Antibody Fv design against an Aliarcobacter DNA binding HTH domain-containing protein

The target is a DNA binding HTH domain-containing protein from Aliarcobacter, possibly a single domain of it: MSRNESNLIFITLYQKYNKMMLSKKEVANELGISLRTLNRRMEEKAALPSYTKNGGIFLFPLESVSKYISALGKL

The starting Fv, numbered sequentially along each chain, is: VH: EVKLEESGGGLVQPGGSMKLSCATSGFDFSVSWVDWVRQSPEKGLEWVAEINNIYMSRATYYAESVKGRFTISRDDSKRRVYLQMNTLRAEDTGIYYCTGLDIKTAALYYWGQGTLVTVSA VL: DVVMTQTPLSLPVSLGNQASISCRSSQSLLSIIGITLLHWYLQKPGQSPKLLIYKASNRASGVPDRFSGSGSGTDFTLKISRVEAEDLGVYFCSQDLHDKGTFGSGTKLEIK

Modelled complex:
Amino acid sequence: MSRNESNLIFITLYQKYNKMMLSKKEVANELGISLRTLNRRMEEKAALPSYTKNGGIFLFPLESVSKYISALGKL
Amino acid sequence: EVKLEESGGGLVQPGGSMKLSCATSGFDFSVSWVDWVRQSPEKGLEWVAEINNIYMSRATYYAESVKGRFTISRDDSKRRVYLQMNTLRAEDTGIYYCTGLDIKTAALYYWGQGTLVTVSA
Amino acid sequence: DVVMTQTPLSLPVSLGNQASISCRSSQSLLSIIGITLLHWYLQKPGQSPKLLIYKASNRASGVPDRFSGSGSGTDFTLKISRVEAEDLGVYFCSQDLHDKGTFGSGTKLEIK
Repeated sequence: MSRNESNLIFITLYQKYNKMMLSKKEVANELGISLRTLNRRMEEKAALPSYTKNGGIFLFPLESVSKYISALGKL
Repeated sequence: EVKLEESGGGLVQPGGSMKLSCATSGFDFSVSWVDWVRQSPEKGLEWVAEINNIYMSRATYYAESVKGRFTISRDDSKRRVYLQMNTLRAEDTGIYYCTGLDIKTAALYYWGQGTLVTVSA
Repeated sequence: DVVMTQTPLSLPVSLGNQASISCRSSQSLLSIIGITLLHWYLQKPGQSPKLLIYKASNRASGVPDRFSGSGSGTDFTLKISRVEAEDLGVYFCSQDLHDKGTFGSGTKLEIK
């Protein structure tokens, strides 16, 4: 698994969002899916980037999103 | 102004140890990672080790030729990176550069002046 | 390991003439997000390497437009349209897409 692809994606996301945690909507955008589809995948416990939940708010670390996208490219 | 400055090189016998230091300033250290690259006449430029930023868990990576002998570390409060080199061999001789990634280019943009490490009996 | 092969290893050139340096990688340098992670560095005598071209074709800040990079996949070229005395040194290509970043062996540009 290439660490340099994950690093490249991390940098790209940081340049785009200028923050370390992405919302559900932002993650759906980066995965190329609708928010409805992301919500369904979360309910089905499908493989997704790791996230934290705080009071109904879902936050996805950039590291988790970058590693997930990097892994998709290797499939 | 971006600066990287290596120190700690010198002459050491085979089997010895040495610790290199890299002082950094003028770039966003917290989101960047730092690599050590060495240069010798025999092998040219060789990547040695990398330590990632805090948001990527400060993950460390090593060239196969140095695994188990070298340890990279960083001190974010001092904006410094270190390379602990143990069980040194003649083939480790070279100029050691610390290099910083530029977020915009995603390339090793910033290079120090290098510090010479000589491993000789 | 990704092998980076540069040609020529030595390039004598007359001032004002064009210089062309080739770099070939043993694997594609195109990332899954469409970015090519091939870079060119110049090391002048007594100095550390300095970035010239990043991502195959982009000039680093302060690099004159007589320097240009091209290529894709595994085959890459650095061109200097009109060589000046300050361009002398060793040129390296590098890749950092794959886990172990690697460098070419260098091309020494020297005055004929």

All structures and outcomes here are computed predictions, untested by experiment.

The first mutant, heavy Y55R + heavy K104Y + light I33N, shows a predicted loss of affinity compared with the starting Fv, which remains the working design. Originally, heavy Tyr55 rests against target Phe10 and Met20, light Ile33 covers target Leu8 and Ile9, and heavy Lys104 grazes target Gln15. The mutant cannot be placed reliably. Putting polar groups on two hydrophobic patches is a plausible cause, though no substitution is isolated.

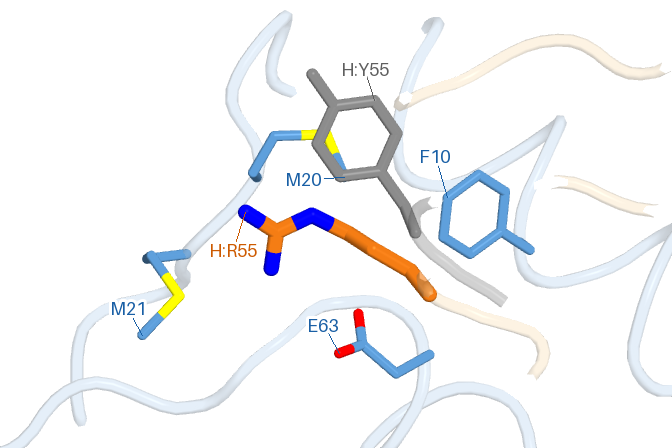
Heavy Y55R, with the old side chain gray, the new one orange, and target Phe10, Met20, Met21 and Glu63 blue. Dashes in these pictures mark polar contacts in a single prediction; the text follows the consensus of the predictions, so the two can differ.

For light L97D, we'd expect weaker binding than the working design's, so leucine stays. In CDR-L3, light Leu97 lies against target Glu5 and makes a backbone hydrogen bond to target Ser2. With aspartate, no dependable pose emerges. Losing leucine's nonpolar bulk may unsettle the loop, and a negative charge beside target Glu5 could add to the cost.

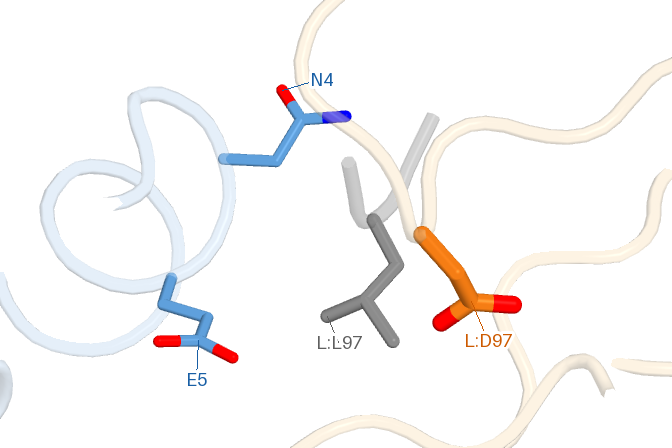
Light L97D beside target Asn4 and Glu5.

Following heavy Y55F, predicted affinity is about maintained, and the working design is unchanged. Phenylalanine at this CDR-H2 position meets target Phe10 and Met20 as tyrosine does, which suggests that the ring matters more than its hydroxyl. The backbone hydrogen bond from light Leu97 to target Ser2 disappears without evident cost.

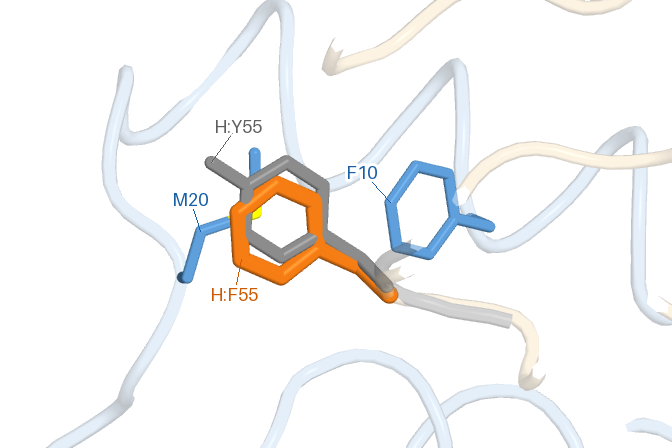
Heavy Y55F with target Phe10 and Met20.

After heavy W33A, the target is expected to be bound about as well as by the working design, which keeps its tryptophan. Heavy Trp33 in CDR-H1 covers target Asn7 and Ile11, whereas alanine makes no lasting contact. Heavy Ile103 also loses its backbone hydrogen bond to target Gln15. The contacts do not explain why these losses are tolerated.

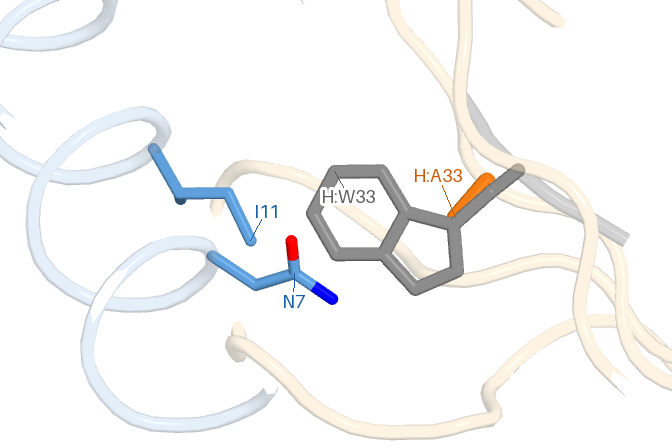
Heavy W33A with target Asn7 and Ile11.

With light L97T, predicted binding goes down, and the substitution is dropped. The mutant has no trustworthy pose, so the fate of leucine's contacts with target Ser2 and Glu5 is unknown. Since neutral threonine loses ground as aspartate does, charge alone is an unlikely explanation. The position seems to prefer a longer, nonpolar side chain.

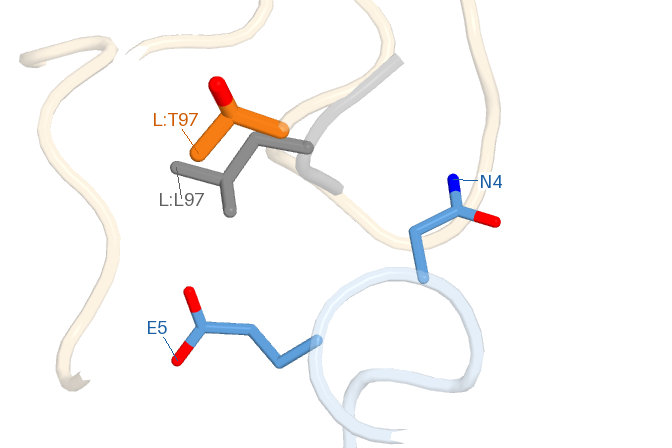
Light L97T laid onto the earlier design's pose, beside target Asn4 and Glu5.

Carrying heavy M56F, the Fv is predicted to bind more readily and becomes the working design. Heavy Met56 in CDR-H2 touches target Phe10 and Glu63, and phenylalanine keeps both while reaching target Lys67. Its rigid ring may suit the neighboring aromatic and the aliphatic stems of the two charged residues. The benefit could also be indirect, since heavy Asp28 gains a hydrogen bond to target Tyr14 and light Asp99 a salt bridge with target Arg3.

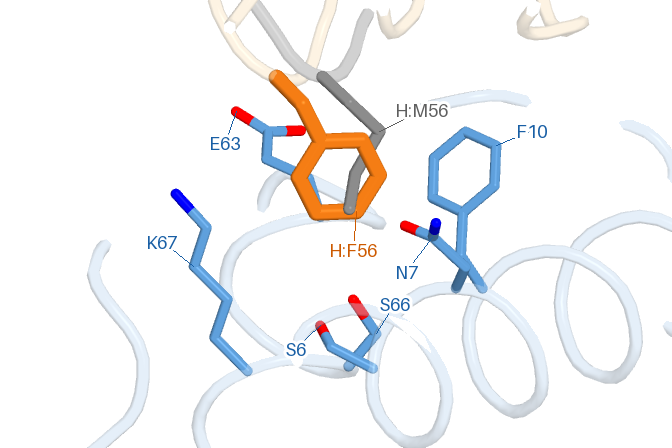
Heavy M56F among target Ser6, Asn7, Phe10, Glu63, Ser66 and Lys67.

Compared with this working design, heavy Y55H + heavy I103F + light L37I shows a modelled loss of affinity and is set aside. Heavy Tyr55 spans target Phe10, Met20 and Glu63, but histidine retains only Met20. In CDR-H3, heavy Phe103 still meets target Ile11 and Tyr14, with simple contact replacing the backbone hydrogen bond to target Gln15. Light Ile37 stays on target Leu8 while light Ile35 leaves it. Reduced coverage of hydrophobic surface may be responsible, or crowding by the new phenylalanine.

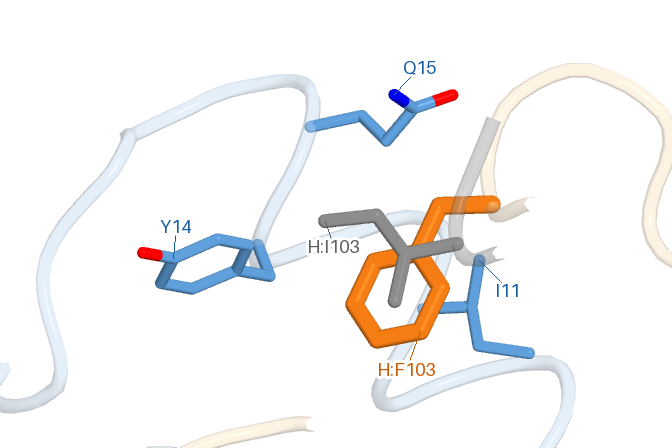
Heavy I103F with target Ile11, Tyr14 and Gln15.

For light S31E + I32R + D99T, we'd expect weaker binding, and the working design stands. Light Ile32 in CDR-L1 makes a backbone hydrogen bond to target Glu5 and nestles among target Glu5, Ile9, Ser70 and Gly73. Arginine forms a salt bridge with that glutamate but otherwise keeps only Gly73. Light Glu31 loses serine's faint contacts, and light Thr99 merely brushes target Met1, giving up aspartate's hydrogen bonds and salt bridge to target Arg3. The new ion pair apparently cannot repay these losses.

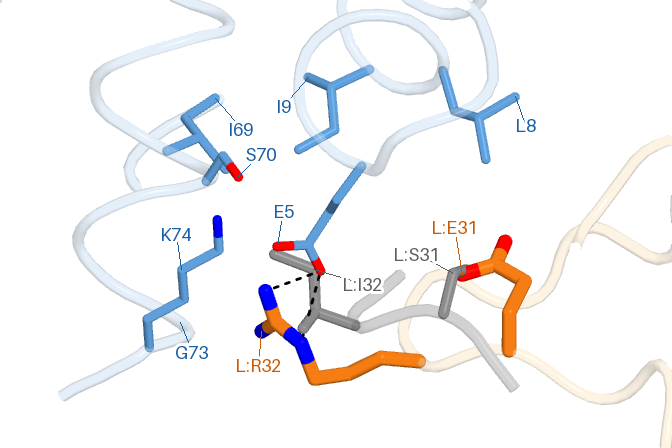
Light I32R + S31E with target Glu5, Leu8, Ile9, Ile69, Ser70, Gly73 and Lys74.

Computed affinity following heavy D28F + F56I + A106V decreases relative to the working design, so none is kept. Heavy Phe28 cannot reproduce aspartate's hydrogen bond to target Tyr14, and heavy Ile56 no longer reaches target Lys67. Heavy Val106 meets target Ile11 more fully than alanine does, but hydrogen bonds vanish from heavy Asn52 to target Asn7 and from light Asp99 to the backbone of target Arg3. Together, these losses probably outweigh the added nonpolar contact.

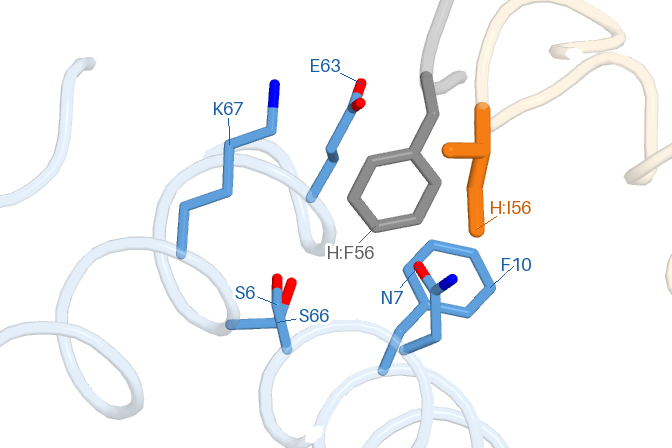
Heavy F56I among target Ser6, Asn7, Phe10, Glu63, Ser66 and Lys67.

Following light L37Q + K100P, the target is predicted to be bound better, and this mutant becomes the working design. Light Gln37 touches target Leu8 as leucine does. Light Pro100 skims target Arg3 and Asn4, where lysine has no stable contact. Next door, light Asp99 now hydrogen bonds to target Asn4 and the backbone of Arg3 and Asn4, while heavy Trp47 meets target Arg3 and heavy Glu50 bonds to target Asn7. Some hydrogen bonds go, including that from heavy Asp28 to target Tyr14. Proline may stiffen CDR-L3 in a useful shape, but neither substitution can be credited alone.

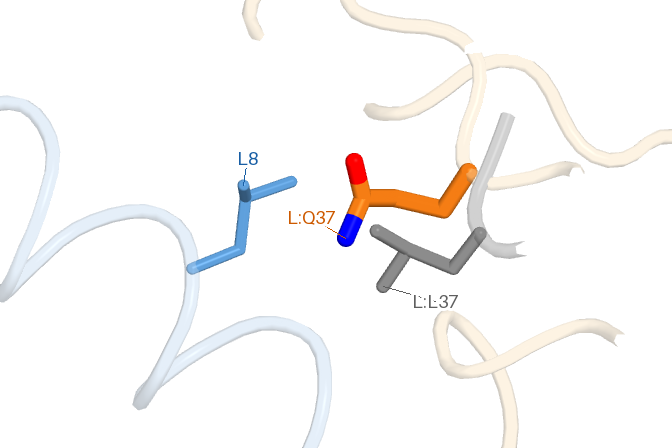
Light L37Q beside target Leu8.

With light I33M + D99Y, predicted binding falls sharply, and both are discarded. Light Ile33 spans target Leu8, Ile9 and Thr12, whereas methionine holds only Ile9, and light Ile35 also comes off target Leu8. Light Tyr99 leans on target Arg3 without any of aspartate's hydrogen bonds. A compact carboxylate can accept bonds from closely spaced backbone amides, which a bulky phenol is unlikely to imitate, though the thinner CDR-L1 contact may share the blame.

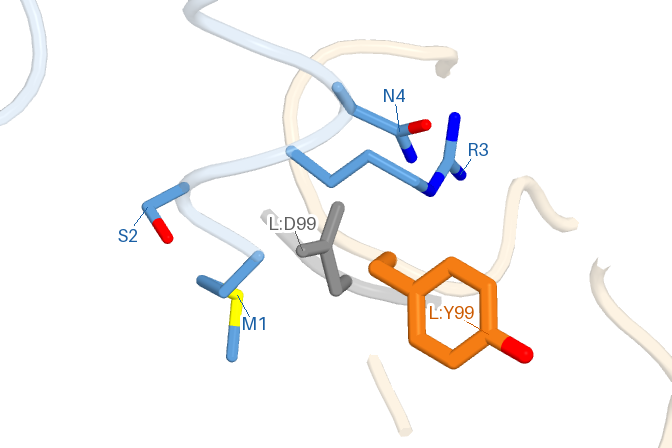
Light D99Y with target Met1, Ser2, Arg3 and Asn4.

Given heavy Y55R + heavy T105V + light I32L, the Fv is expected to bind less readily than the working design, which stays. Heavy Arg55 keeps tyrosine's contact with target Met20, adding a hydrogen bond to its backbone and a salt bridge with target Glu63. Heavy Val105, like threonine, only grazes target Gln15. Light Leu32 retains target Glu5 and Gly73 but loses Ile69 and Leu72. Isoleucine's shape may fit better there, and arginine's new bonds may not repay the cost of shedding water.

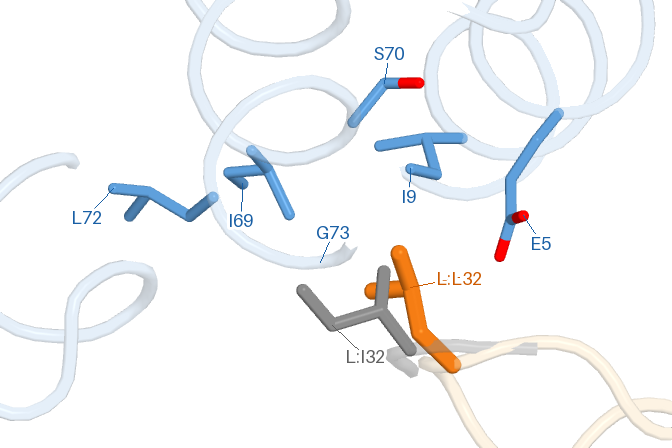
Light I32L among target Glu5, Ile9, Ile69, Ser70, Leu72 and Gly73.

In comparison to the working design, heavy D35G + K104E shows a predicted drop in affinity and is not adopted. Heavy position 35 has no persistent target contact in either form, and heavy Glu104 preserves lysine's backbone hydrogen bond to target Gln15. Heavy Trp33 even gains a bond to target Asn7, so the contacts do not account for the result. Glycine might loosen the support beneath the loops, or the charge reversal might be unfavorable.

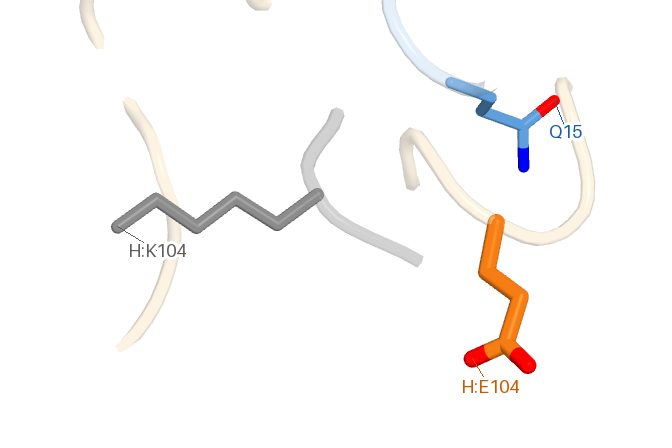
Heavy K104E beside target Gln15, with the old binder laid onto the new pose.

For light D96S, we'd expect binding on par with the working design's, and the substitution is not taken up here. Aspartate and serine both make only glancing contact with target Asn4, so this CDR-L3 position appears not to need its charge.

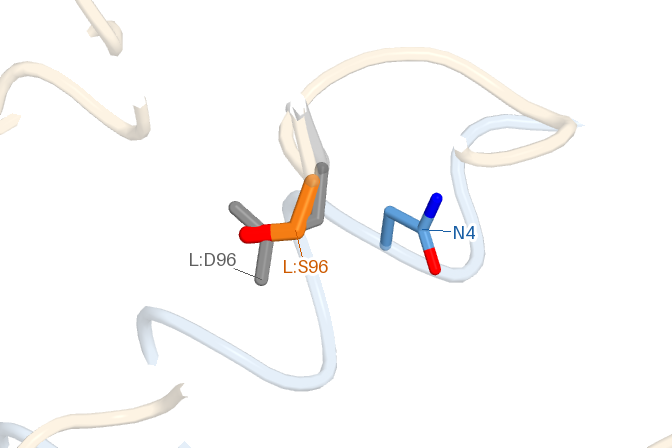
Light D96S beside target Asn4.

Modelled affinity following heavy F56M + light D96E is roughly maintained, leaving the working design as it is. Heavy Met56 keeps target Phe10 and Glu63 but gives up Lys67, while heavy Ser57 gains a hydrogen bond to target Glu63. Light Glu96, like aspartate, hardly reaches target Asn4. Phenylalanine's earlier advantage may depend on its surroundings, or its removal may be offset by the new bond or the glutamate.

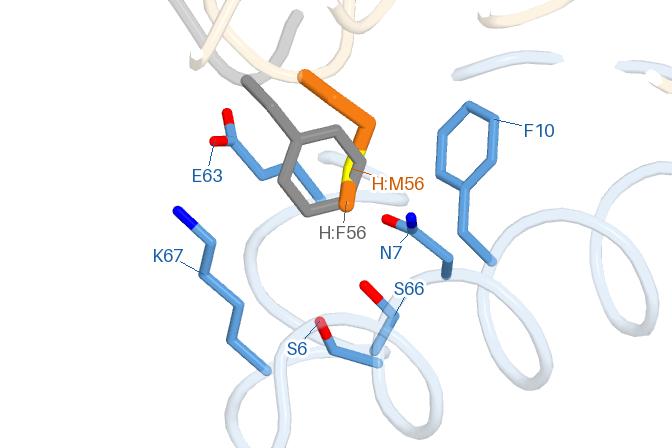
Heavy F56M among target Ser6, Asn7, Phe10, Glu63, Ser66 and Lys67.

After heavy I103L + light Q37W + light D99Y, the target is predicted to be bound far worse than by the working design, and the mutant is rejected. Light Tyr99 again reduces aspartate's hydrogen bond network to a contact with target Arg3. Light Trp37 still touches target Leu8, but light Ile33 and Ile35 lose it, perhaps displaced by the large ring. Heavy Leu103 keeps target Tyr14 and Gln15 but loses Ile11. Both steep declines share light D99Y, making it the leading suspect, although it is never tested alone.

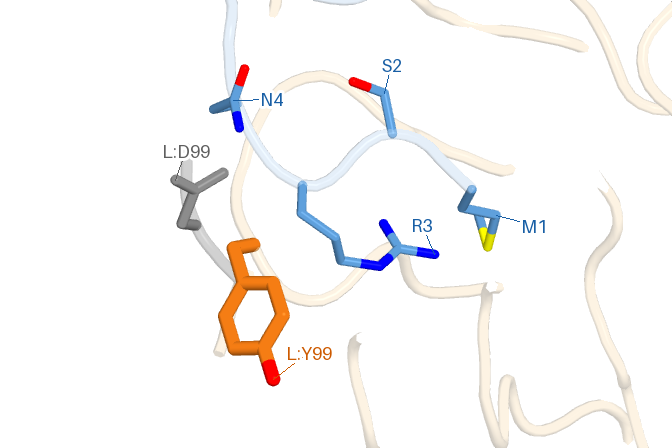
Light D99Y beside target Met1, Ser2, Arg3 and Asn4.

With heavy L101V + heavy I103V + light D96S, predicted binding goes up, and all three enter the working design. Heavy Val101 gives up leucine's contact with target Ile11. Heavy Val103 sits against target Ile11, Tyr14 and Gln15, although the backbone hydrogen bonds from heavy positions 103 and 104 to that glutamine are gone. Light Ser96 still only brushes target Asn4. Since light D96S alone makes little difference, the valines probably contribute, perhaps by letting CDR-H3 settle with less strain. The contacts themselves offer no clear explanation.

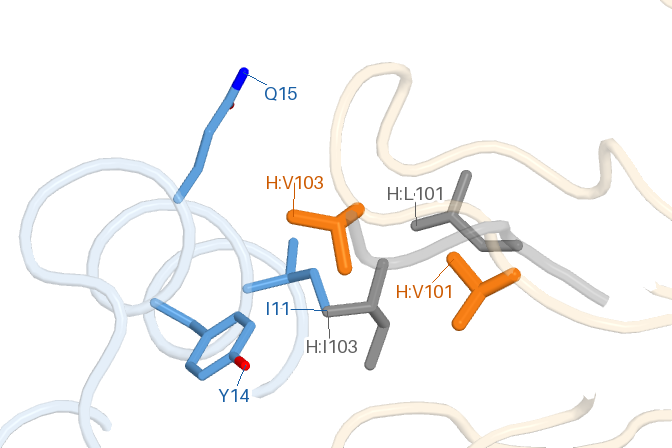
Heavy I103V + L101V with target Ile11, Tyr14 and Gln15.

Carrying heavy S30G + light G101I, the Fv is expected to bind much as before, so neither is retained. Heavy position 30 stays at the fringe of target Met20, and light position 101 at the fringe of target Asn4. Both seem too peripheral for these changes in size to matter.

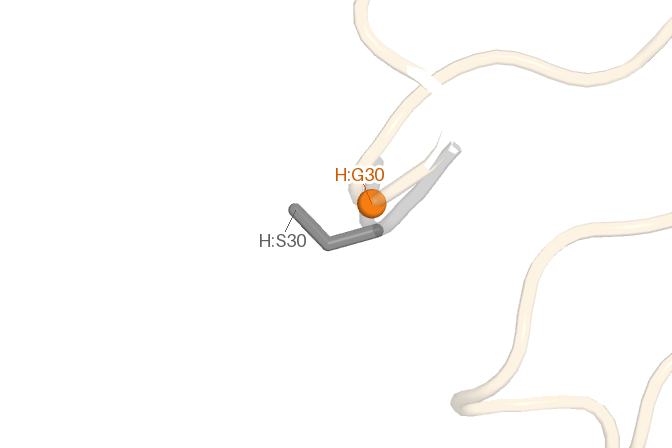
Heavy S30G, with no target residue near enough to draw.

The best design overall combines heavy M56F + L101V + I103V with light L37Q + D96S + K100P. It is predicted to bind far better than the starting Fv, with moderate confidence in the modelled interface.

Its sequence is: VH: EVKLEESGGGLVQPGGSMKLSCATSGFDFSVSWVDWVRQSPEKGLEWVAEINNIYFSRATYYAESVKGRFTISRDDSKRRVYLQMNTLRAEDTGIYYCTGVDVKTAALYYWGQGTLVTVSA VL: DVVMTQTPLSLPVSLGNQASISCRSSQSLLSIIGITQLHWYLQKPGQSPKLLIYKASNRASGVPDRFSGSGSGTDFTLKISRVEAEDLGVYFCSQSLHDPGTFGSGTKLEIK

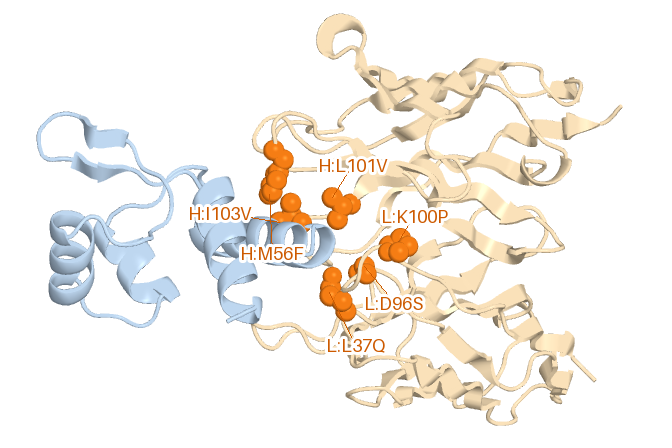
The whole final complex, with the target pale blue, the binder pale orange, and side chains that differ from the start as orange spheres.

At the target's N-terminus, the predictions favor a compact hydrogen bond acceptor. Light Asp99 lies along target Ser2, Arg3 and Asn4, supported by backbone bonds from light Leu97 and His98. Every mutant replacing that aspartate fares worse, especially those with tyrosine, and short polar residues at light position 97 are also disfavored. Heavy Trp47, Glu50 and Tyr61 surround target Arg3 with rings and a salt bridge, though their importance is untested.

Along the target's helices, the predictions favor closely fitting, mostly nonpolar side chains. These include light Ile32 between target Glu5, Leu72 and Gly73, light Ile33 and Ile35 over target Leu8, and heavy Val103 against target Ile11, Tyr14 and Gln15. Around target Phe10 and Met20, heavy position 55 accepts tyrosine or phenylalanine, and heavy position 56 suits phenylalanine, with methionine comparable in one setting. Light Gln37 and Pro100 are best kept together, as are the two CDR-H3 valines. Mutants that bring large aromatics into light position 37 or heavy position 103, or arginine into light position 32 or heavy position 55, all lose predicted affinity. Those changes look best avoided, with the caution that each appears only alongside other substitutions.